# Reading a minibinder's interface with UspA

The starting design is a 73-residue minibinder against the universal stress protein UspA from Micrococcaceae.

Target: MPQLCKNKKRRATTAHPSAQGGSMVARPIILGVPDRVDAHVLATAAELAAKLRTTLLCVHVDATRYQLEELDDGSVRSAPLDPDSGEESLQDFPAELLQQIRAQLAGLDLHWQTQARAGGAGAQLAQLAVAHDAALIVLGVRQRSVANRIREVLNGSVALHLAHRQCYPVLLVPPPASPRAE

Starting binder: HRVEKAKFGSLDLEYIPDIGMIIVFNKDGNELGWIIIYGDAVLFPFKDVSEEDLKVIEELIESIFEELRRRRQ

The two are predicted to dock like this:
């Protein structure tokens, strides 16, 4: 290992390993999912998790809210960025998205979980990758959003970058080539 | 095996077609990381790179996606 990482070794206390009451799952695959996930993206992530014999952790980050605290049961409380648009509450994983994922993954020999977060998607995905020692992060990308996705993971997690200075591999999965079957 | 050398902006690339790997170097010869083509998807490790190099890496990945799309036509 190069010298570059030695002086940052023990900011790892800020990346507390038990933040979500964790399982002993070795190096899960983290999939960032929007409100409606592309079936190809989900299939690609699921295939990799199965091949690596690890858990697929499907993470939805609500960008209209920000996190206030993580509770003892692993759920998080959040509040809207617009103070006039609502109140603080537990962050829910969107029900329709959960139904979509459950239907597609049904019958597969695959362990998977969901997690609902709030705030910047890049920052939250990076934080979870550190917390779980993830093998990689999987993201769907539209043709013209690759740079924004990369920057979202890196720049939106500036505080975490300062603490850890580590990068996890990112798999960018494009949508299928069928323009009319979206 | 065969290594194909190329330039992309300020970056030097070493492409190994047999395994779908592109090794990325900055102008000073330091290895910044690698990119692996997995079907229609692109895997890369992030490294702490300069803002200038990051912009060129982003353009490179977009160029790879354009090429992959062209081939699937």
């Amino acid at each position: 290992m190069p010298q570059l990482c030695k002086n940052k070794k023990r900011r790892a206390t800020t990346a507390h390993p038990s933040a979500q009451g964790g399982s002993m799952v070795a190096r899960p695959i983290i999939l960032g999912v929007p409100d409606r996930v592309d079936a190809h993206v989900l299939a690609t992530a699921a295939e990799l998790a199965a091949k690596l014999r690890t858990t697929l952790l499907c993470v939805h980050v609500d960008a209209t809210r920000y996190q206030l605290e993580e509770l003892d049961d692993g759920s998080v409380r959040s509040a809207p960025l617009d103070p006039d648009s609502g109140e603080e509450s537990l962050q829910d994983f969107p029900a329709e998205l959960l139904q979509q994922i459950r239907a597609q993954l049904a019958g597969l020999d695959l362990h998977w979980q969901t997690q609902a977060r709030a705030g910047g998607a890049g920052a939250q995905l990076a934080q979870l990758a550190v917390a779980h020692d993830a093998a990689l992060i999987v993201l769907g990308v539209r043709q013209r959003s690759v740079a924004n996705r990369i920057r979202e993971v890196l720049n939106g997690s500036v505080a975490l970058h300062l603490a850890h200075r580590q990068c996890y591999p990112v798999l960018l999965v494009p949508p299928p080539a069928s323009p009319r079957a979206e | 095996h065969r290594v194909e050398k190329a330039k992309f902006g300020s970056l030097d690339l070493e492409y190994i077609p047999d395994i779908g790997m592109i090794i990325v170097f900055n102008k000073d010869g330091n290895e910044l990381g690698w990119i692996i083509i997995y079907g229609d998807a692109v895997l890369f490790p992030f490294k702490d790179v300069s803002e200038e190099d990051l912009k060129v890496i982003e353009e490179l990945i977009e160029s790879i996606f354009e090429e992959l799309r062209r081939r699937r036509q």

The binder's fifth strand pairs with a target strand, V42 and F44 forming backbone hydrogen bonds to the target's L172 and V170. The binder's helix lies against the target's helical stretch from V146 to L154. All structures and binding outcomes here are computer predictions, not measurements.

Each mutant is built on the running best and compared with it. Substituted positions belong to the binder, and the residues they touch belong to the target.

## D40K and E62S

Q: Loop residue D40 hydrogen-bonds to H40 and rests against P174, while helix residue E62 touches V146. What do lysine at 40 and serine at 62 do?

A: The mutant is a poorer predicted binder, with no reliable pose. Reversing the charge beside the target's histidine may be responsible, though serine also offers V146 less surface.

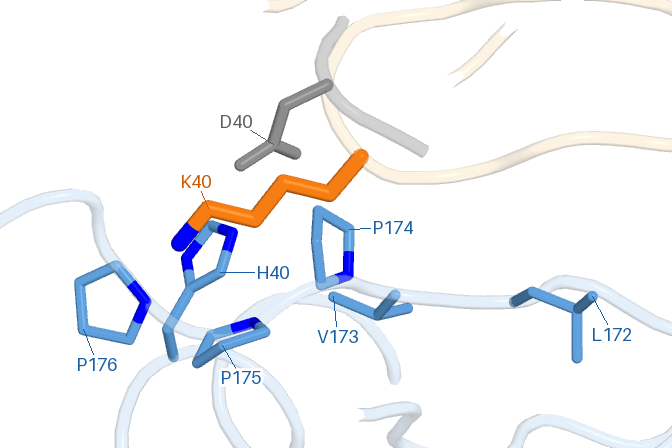
D40K laid onto the earlier pose near the target's H40 and P174, with the old side chain gray, the new one orange and target residues blue. These views use one predicted model apiece and draw its polar contacts as dashes; only those that persist from model to model count as bonds in the text.

## L43A and E62L

Q: L43, on the pairing strand, touches P169 and L171, and E62 meets V146. How do alanine and leucine, respectively, fare?

A: They are predicted to be highly advantageous, and the mutant becomes the running best. The pose shifts, A43 keeps only L171, and L62 reaches V146, A147 and I150. Leucine probably suits this nonpolar patch better than a charge, while alanine may let the strand settle closer. Their contributions cannot be separated.

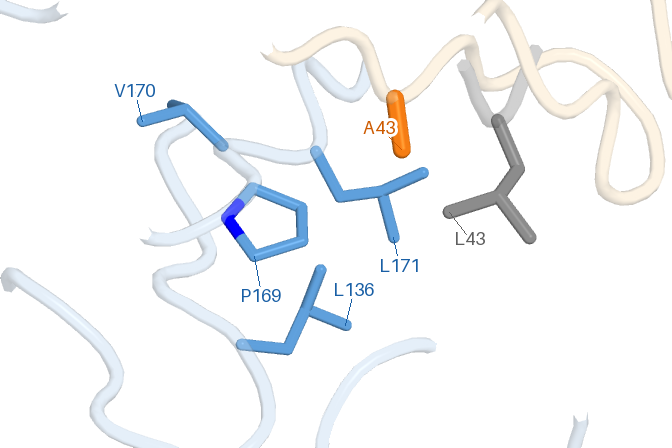
L43A beside the target's P169 and L171.

## Y38H and R69H

Q: Y38, on the fourth strand, lies against T44 and L48 and hydrogen-bonds to E47 and K51. Helix residue R69 grazes Q143. What if both become histidine?

A: The pair is predicted to be damaging. H38 only brushes L48 and L171, and H69 still skims Q143. Losing tyrosine's reach and hydroxyl is the likelier cause.

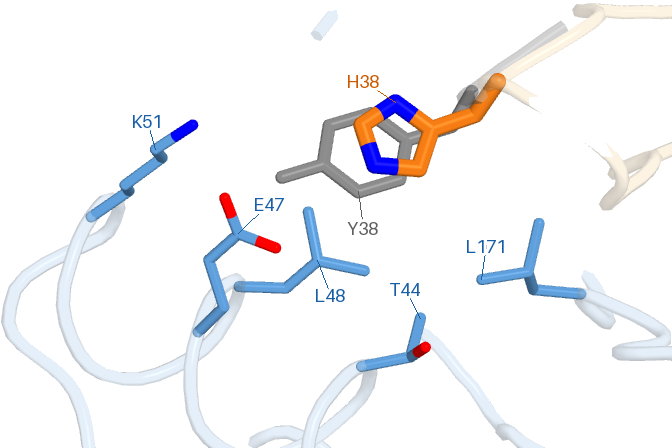
Y38H among the target's T44, E47, L48 and K51.

## A41I and F46M

Q: On the pairing strand, A41 sits against L171 and V173, and F46 against L154. What follows from isoleucine at 41 and methionine at 46?

A: A far poorer predicted binder results, without a dependable pose. Branched isoleucine may crowd the paired strands, and flexible methionine may replace the ring badly.

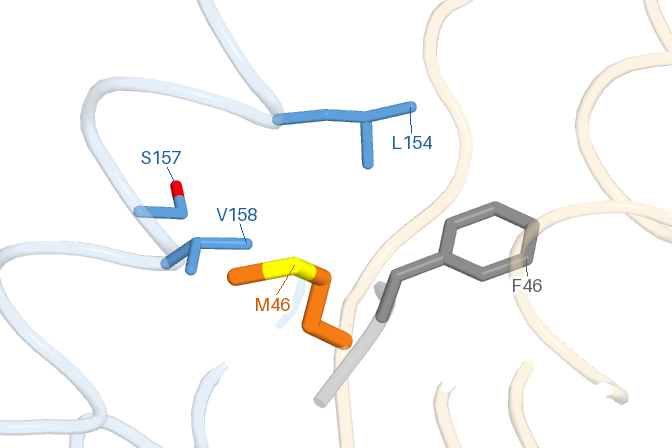
F46M near the target's L154 and V158.

## F46H and L62I

Q: F46 touches L154, and L62 covers V146, A147 and I150. Can histidine and isoleucine take their places?

A: The model predicts severe damage and finds no convincing pose. Histidine brings polarity to a greasy contact, and isoleucine is less comfortable in helices, so either could contribute.

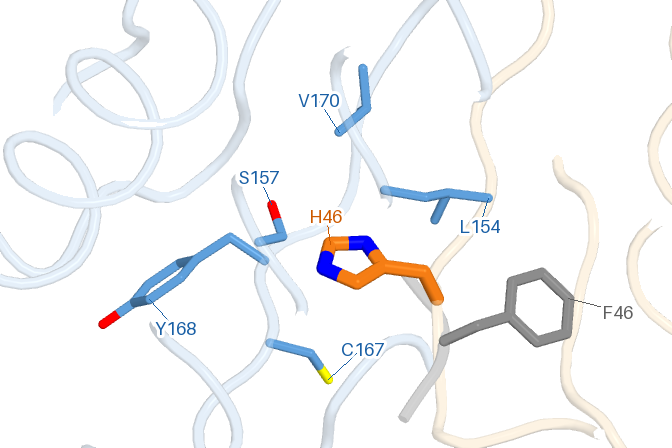
F46H near the target's L154 and C167.

## I61L

Q: Helix residue I61 rests on I150 and L154. Does switching to its isomer, leucine, matter?

A: The substitution is predicted to be tolerated, with no clear gain, so I61 stays. Leucine touches the same residues, suggesting that either nonpolar shape serves.

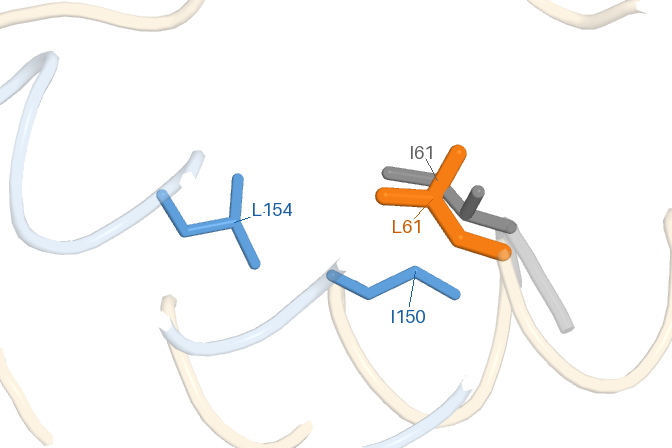
I61L against the target's I150 and L154.

## V42M and A43Y

Q: V42 pairs its backbone with L172, and A43 touches L171. How does the strand take methionine and tyrosine here?

A: This is a much poorer predicted binder, and its placement is uncertain. Both side chains grow and may obstruct strand pairing.

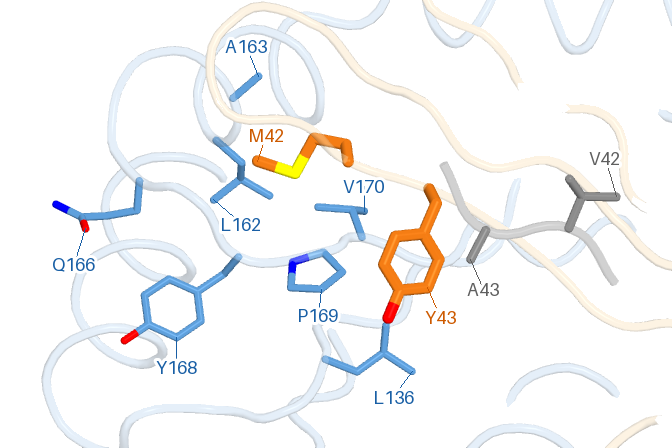
V42M and A43Y near the target's L136, Y168 and P169.

## Y38K and A41F

Q: Y38 spans T44, E47, L48 and K51, while A41 meets L171 and V173. What happens with lysine at 38 and phenylalanine at 41?

A: Heavy damage is predicted, and no trustworthy pose emerges. Lysine gives up the ring and brings positive charge near K51, while phenylalanine may not fit alanine's space.

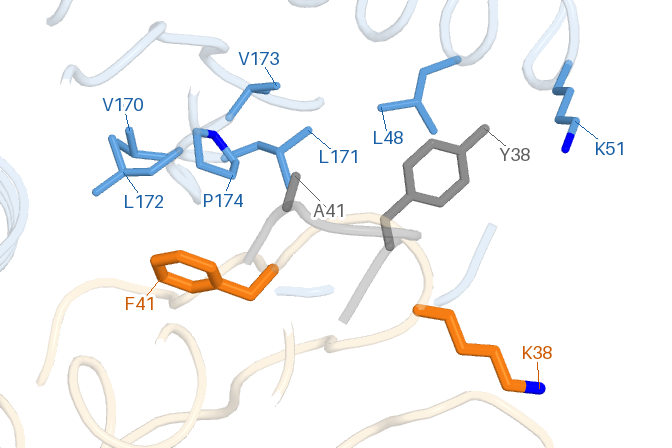
Y38K and A41F laid onto the earlier pose, near the target's L48, K51, L171 and V173.

## F44L and R69Q

Q: F44 contacts I150, V153, L154 and L172, and R69 lightly touches Q143. What do leucine at 44 and glutamine at 69 bring?

A: They make a far poorer predicted binder. L44 keeps V153, L172 and the backbone bond to V170 but loses I150 and L154, while Q69 grazes P174 and P175. The ring probably bridges the target's strand and helix in a way leucine cannot.

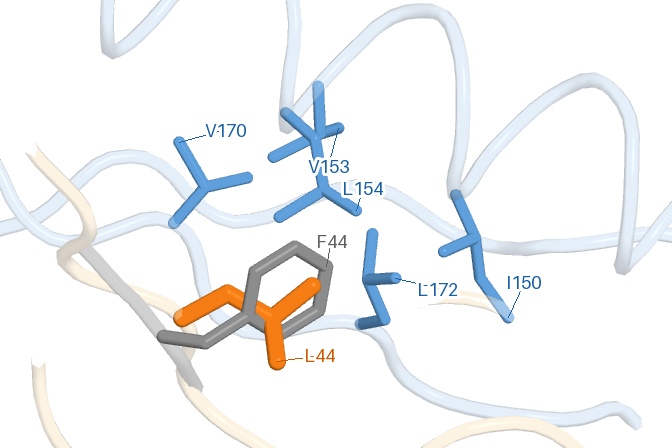
F44L among the target's I150, V153, L154 and L172.

## L62F

Q: L62 lies across V146, A147 and I150. What does phenylalanine change?

A: Predicted binding is about the same, and L62 is kept. The ring meets the same residues, so its extra bulk apparently adds little.

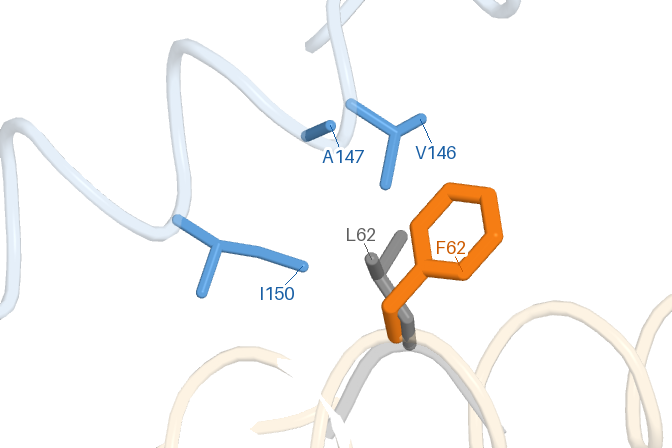
L62F over the target's V146, A147 and I150.

## D40G and R69K

Q: D40 engages H40 and P174, and R69 skims Q143. How do glycine at 40 and lysine at 69 compare?

A: The combination is predicted to be very damaging and yields no reliable pose. Glycine removes the side chain that bonds to H40 and may loosen the loop, making it the stronger suspect.

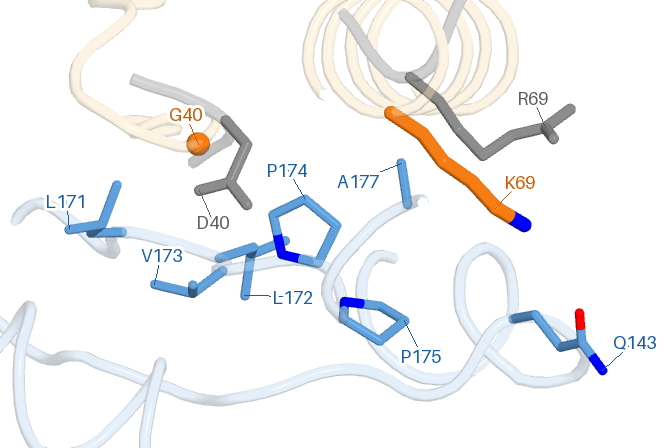
D40G and R69K near the target's Q143, V173 and P174.

## L54K and R69K

Q: Helix residue L54 touches L154, and R69 grazes Q143. What if both become lysine?

A: This mutant is a better predicted binder and takes over as the running best. K54 hydrogen-bonds to N155 and lies against V158, while K69 still brushes Q143. F44's backbone bond to V170 drops out. Lysine's long stem and polar tip may suit the mixed surface near 54, although neither substitution is tested alone.

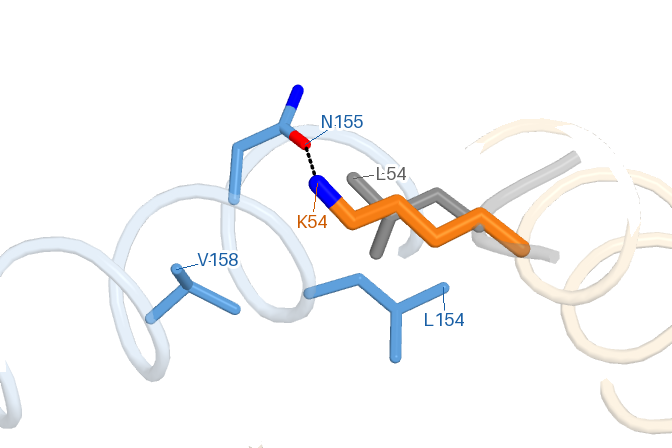
L54K beside the target's L154, N155 and V158.

## Y38L and F65Y

Q: Y38 bonds to E47 and K51, and helix residue F65 nestles among V146, I150, L172 and P174. How do leucine at 38 and tyrosine at 65 fare?

A: The result is a much poorer predicted binder. The pose moves, L38 touches only L171, Y65 loses I150 and L172, and D40 no longer rests against H40. Plausibly, a hydroxyl is missed at 38 and unwelcome in the nonpolar pocket at 65.

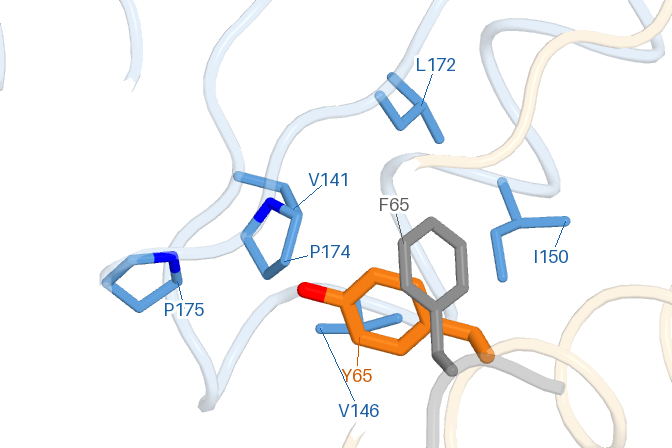
F65Y among the target's V146, I150, L172 and P174.

## A6I and K69R

Q: A6, on the first strand, has no consistent target contact, and K69 grazes Q143. What comes of isoleucine at 6 and a return to arginine at 69?

A: The substitutions are predicted to be damaging. I6 makes no lasting contact either, and R69 grazes Q143 as lysine does, so the contacts leave this unexplained.

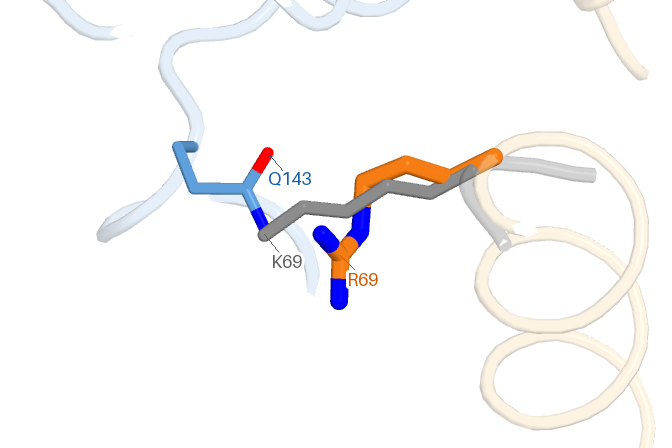
K69R near the target's Q143.

## A41G and I57E

Q: A41 sits against L171 and V173, and helix residue I57 against L154. What do glycine and glutamate, respectively, do?

A: They give a far poorer predicted binder. The pose shifts, G41 only skims L171 through P174, E57 has no stable contact, and D40 stops resting against H40. Both substitutions remove nonpolar contact, and glycine may also weaken the strand.

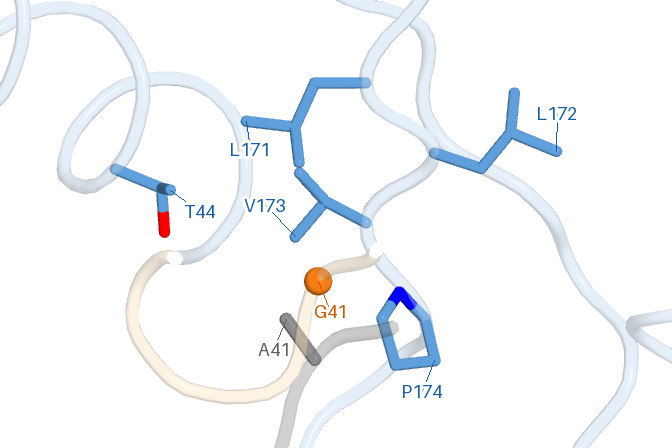
A41G beside the target's L171 and V173.

## A41I and F65M

Q: A41 meets L171 and V173, while F65 contacts V146, I150, L172 and P174. What about isoleucine at 41 with methionine at 65?

A: The predicted damage is large, with no credible pose. Crowding at 41 would fit the earlier isoleucine and phenylalanine mutants, but losing the ring at 65 could also be responsible.

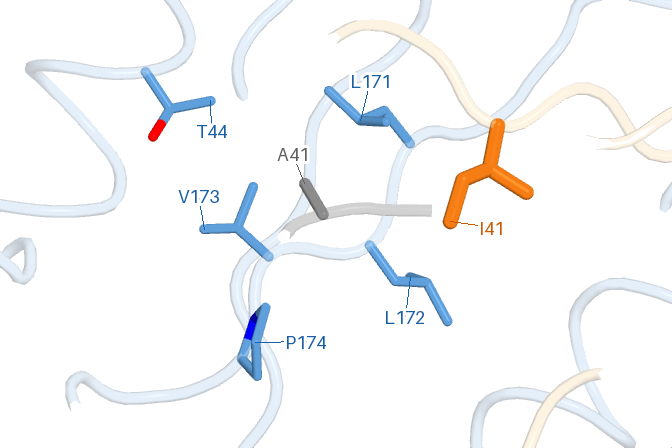
A41I laid onto the earlier pose, near the target's L171 and V173.

## P45V

Q: P45, within the pairing strand, touches P169. What does valine do there?

A: It is predicted to be advantageous and joins the running best. V45 contacts C167, Y168 and P169, the binder's W34 gains P169, and F44's backbone bond to V170 returns. Valine favors strands and has the backbone NH that proline lacks, so it probably makes the pairing more regular.

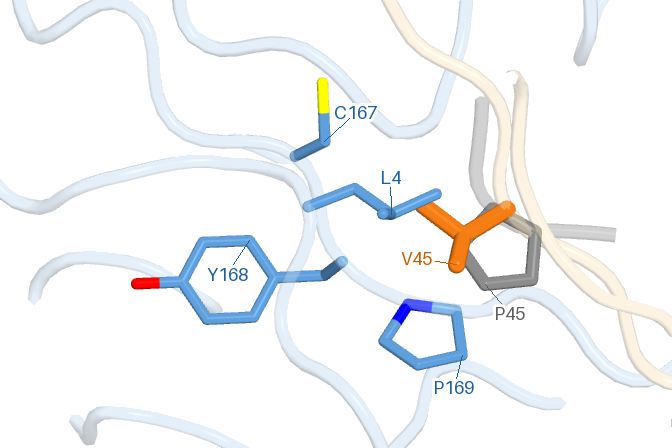
P45V beside the target's C167, Y168 and P169.

## What UspA wants from a binder

The overall best carries L43A, P45V, L54K, E62L and R69K. It is a far better predicted binder than the start, with a confidently modelled interface.

Final binder: HRVEKAKFGSLDLEYIPDIGMIIVFNKDGNELGWIIIYGDAVAFVFKDVSEEDKKVIEELILSIFEELKRRRQ

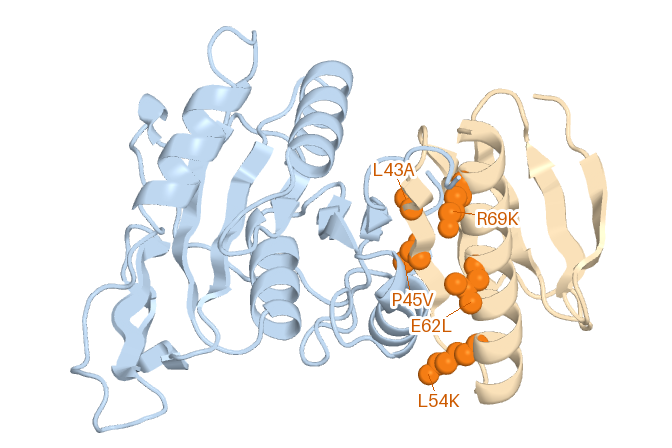
The final complex, with the target pale blue, the binder pale orange and side chains that differ from the start as orange spheres.

The predictions favor a binder strand paired with the target's V170 and L172, with small alanines at 41 and 43 and valine rather than proline at 45. They favor nonpolar cover for the target's V146 to L154: phenylalanine at binder positions 44, 46 and 65, isoleucine at 57, isoleucine or leucine at 61, and leucine or phenylalanine at 62.

Around that core, the favored design has polar contacts from the binder's Y38, D40, K54 and E58 to the target's E47, H40, N155 and R151, respectively.

The predictions argue against bulk or glycine at 41, a large ring at 43, replacing Y38, D40 or the three phenylalanines, and putting charge on the nonpolar patch. Because these warnings come from paired substitutions, the blame on any single position remains an inference.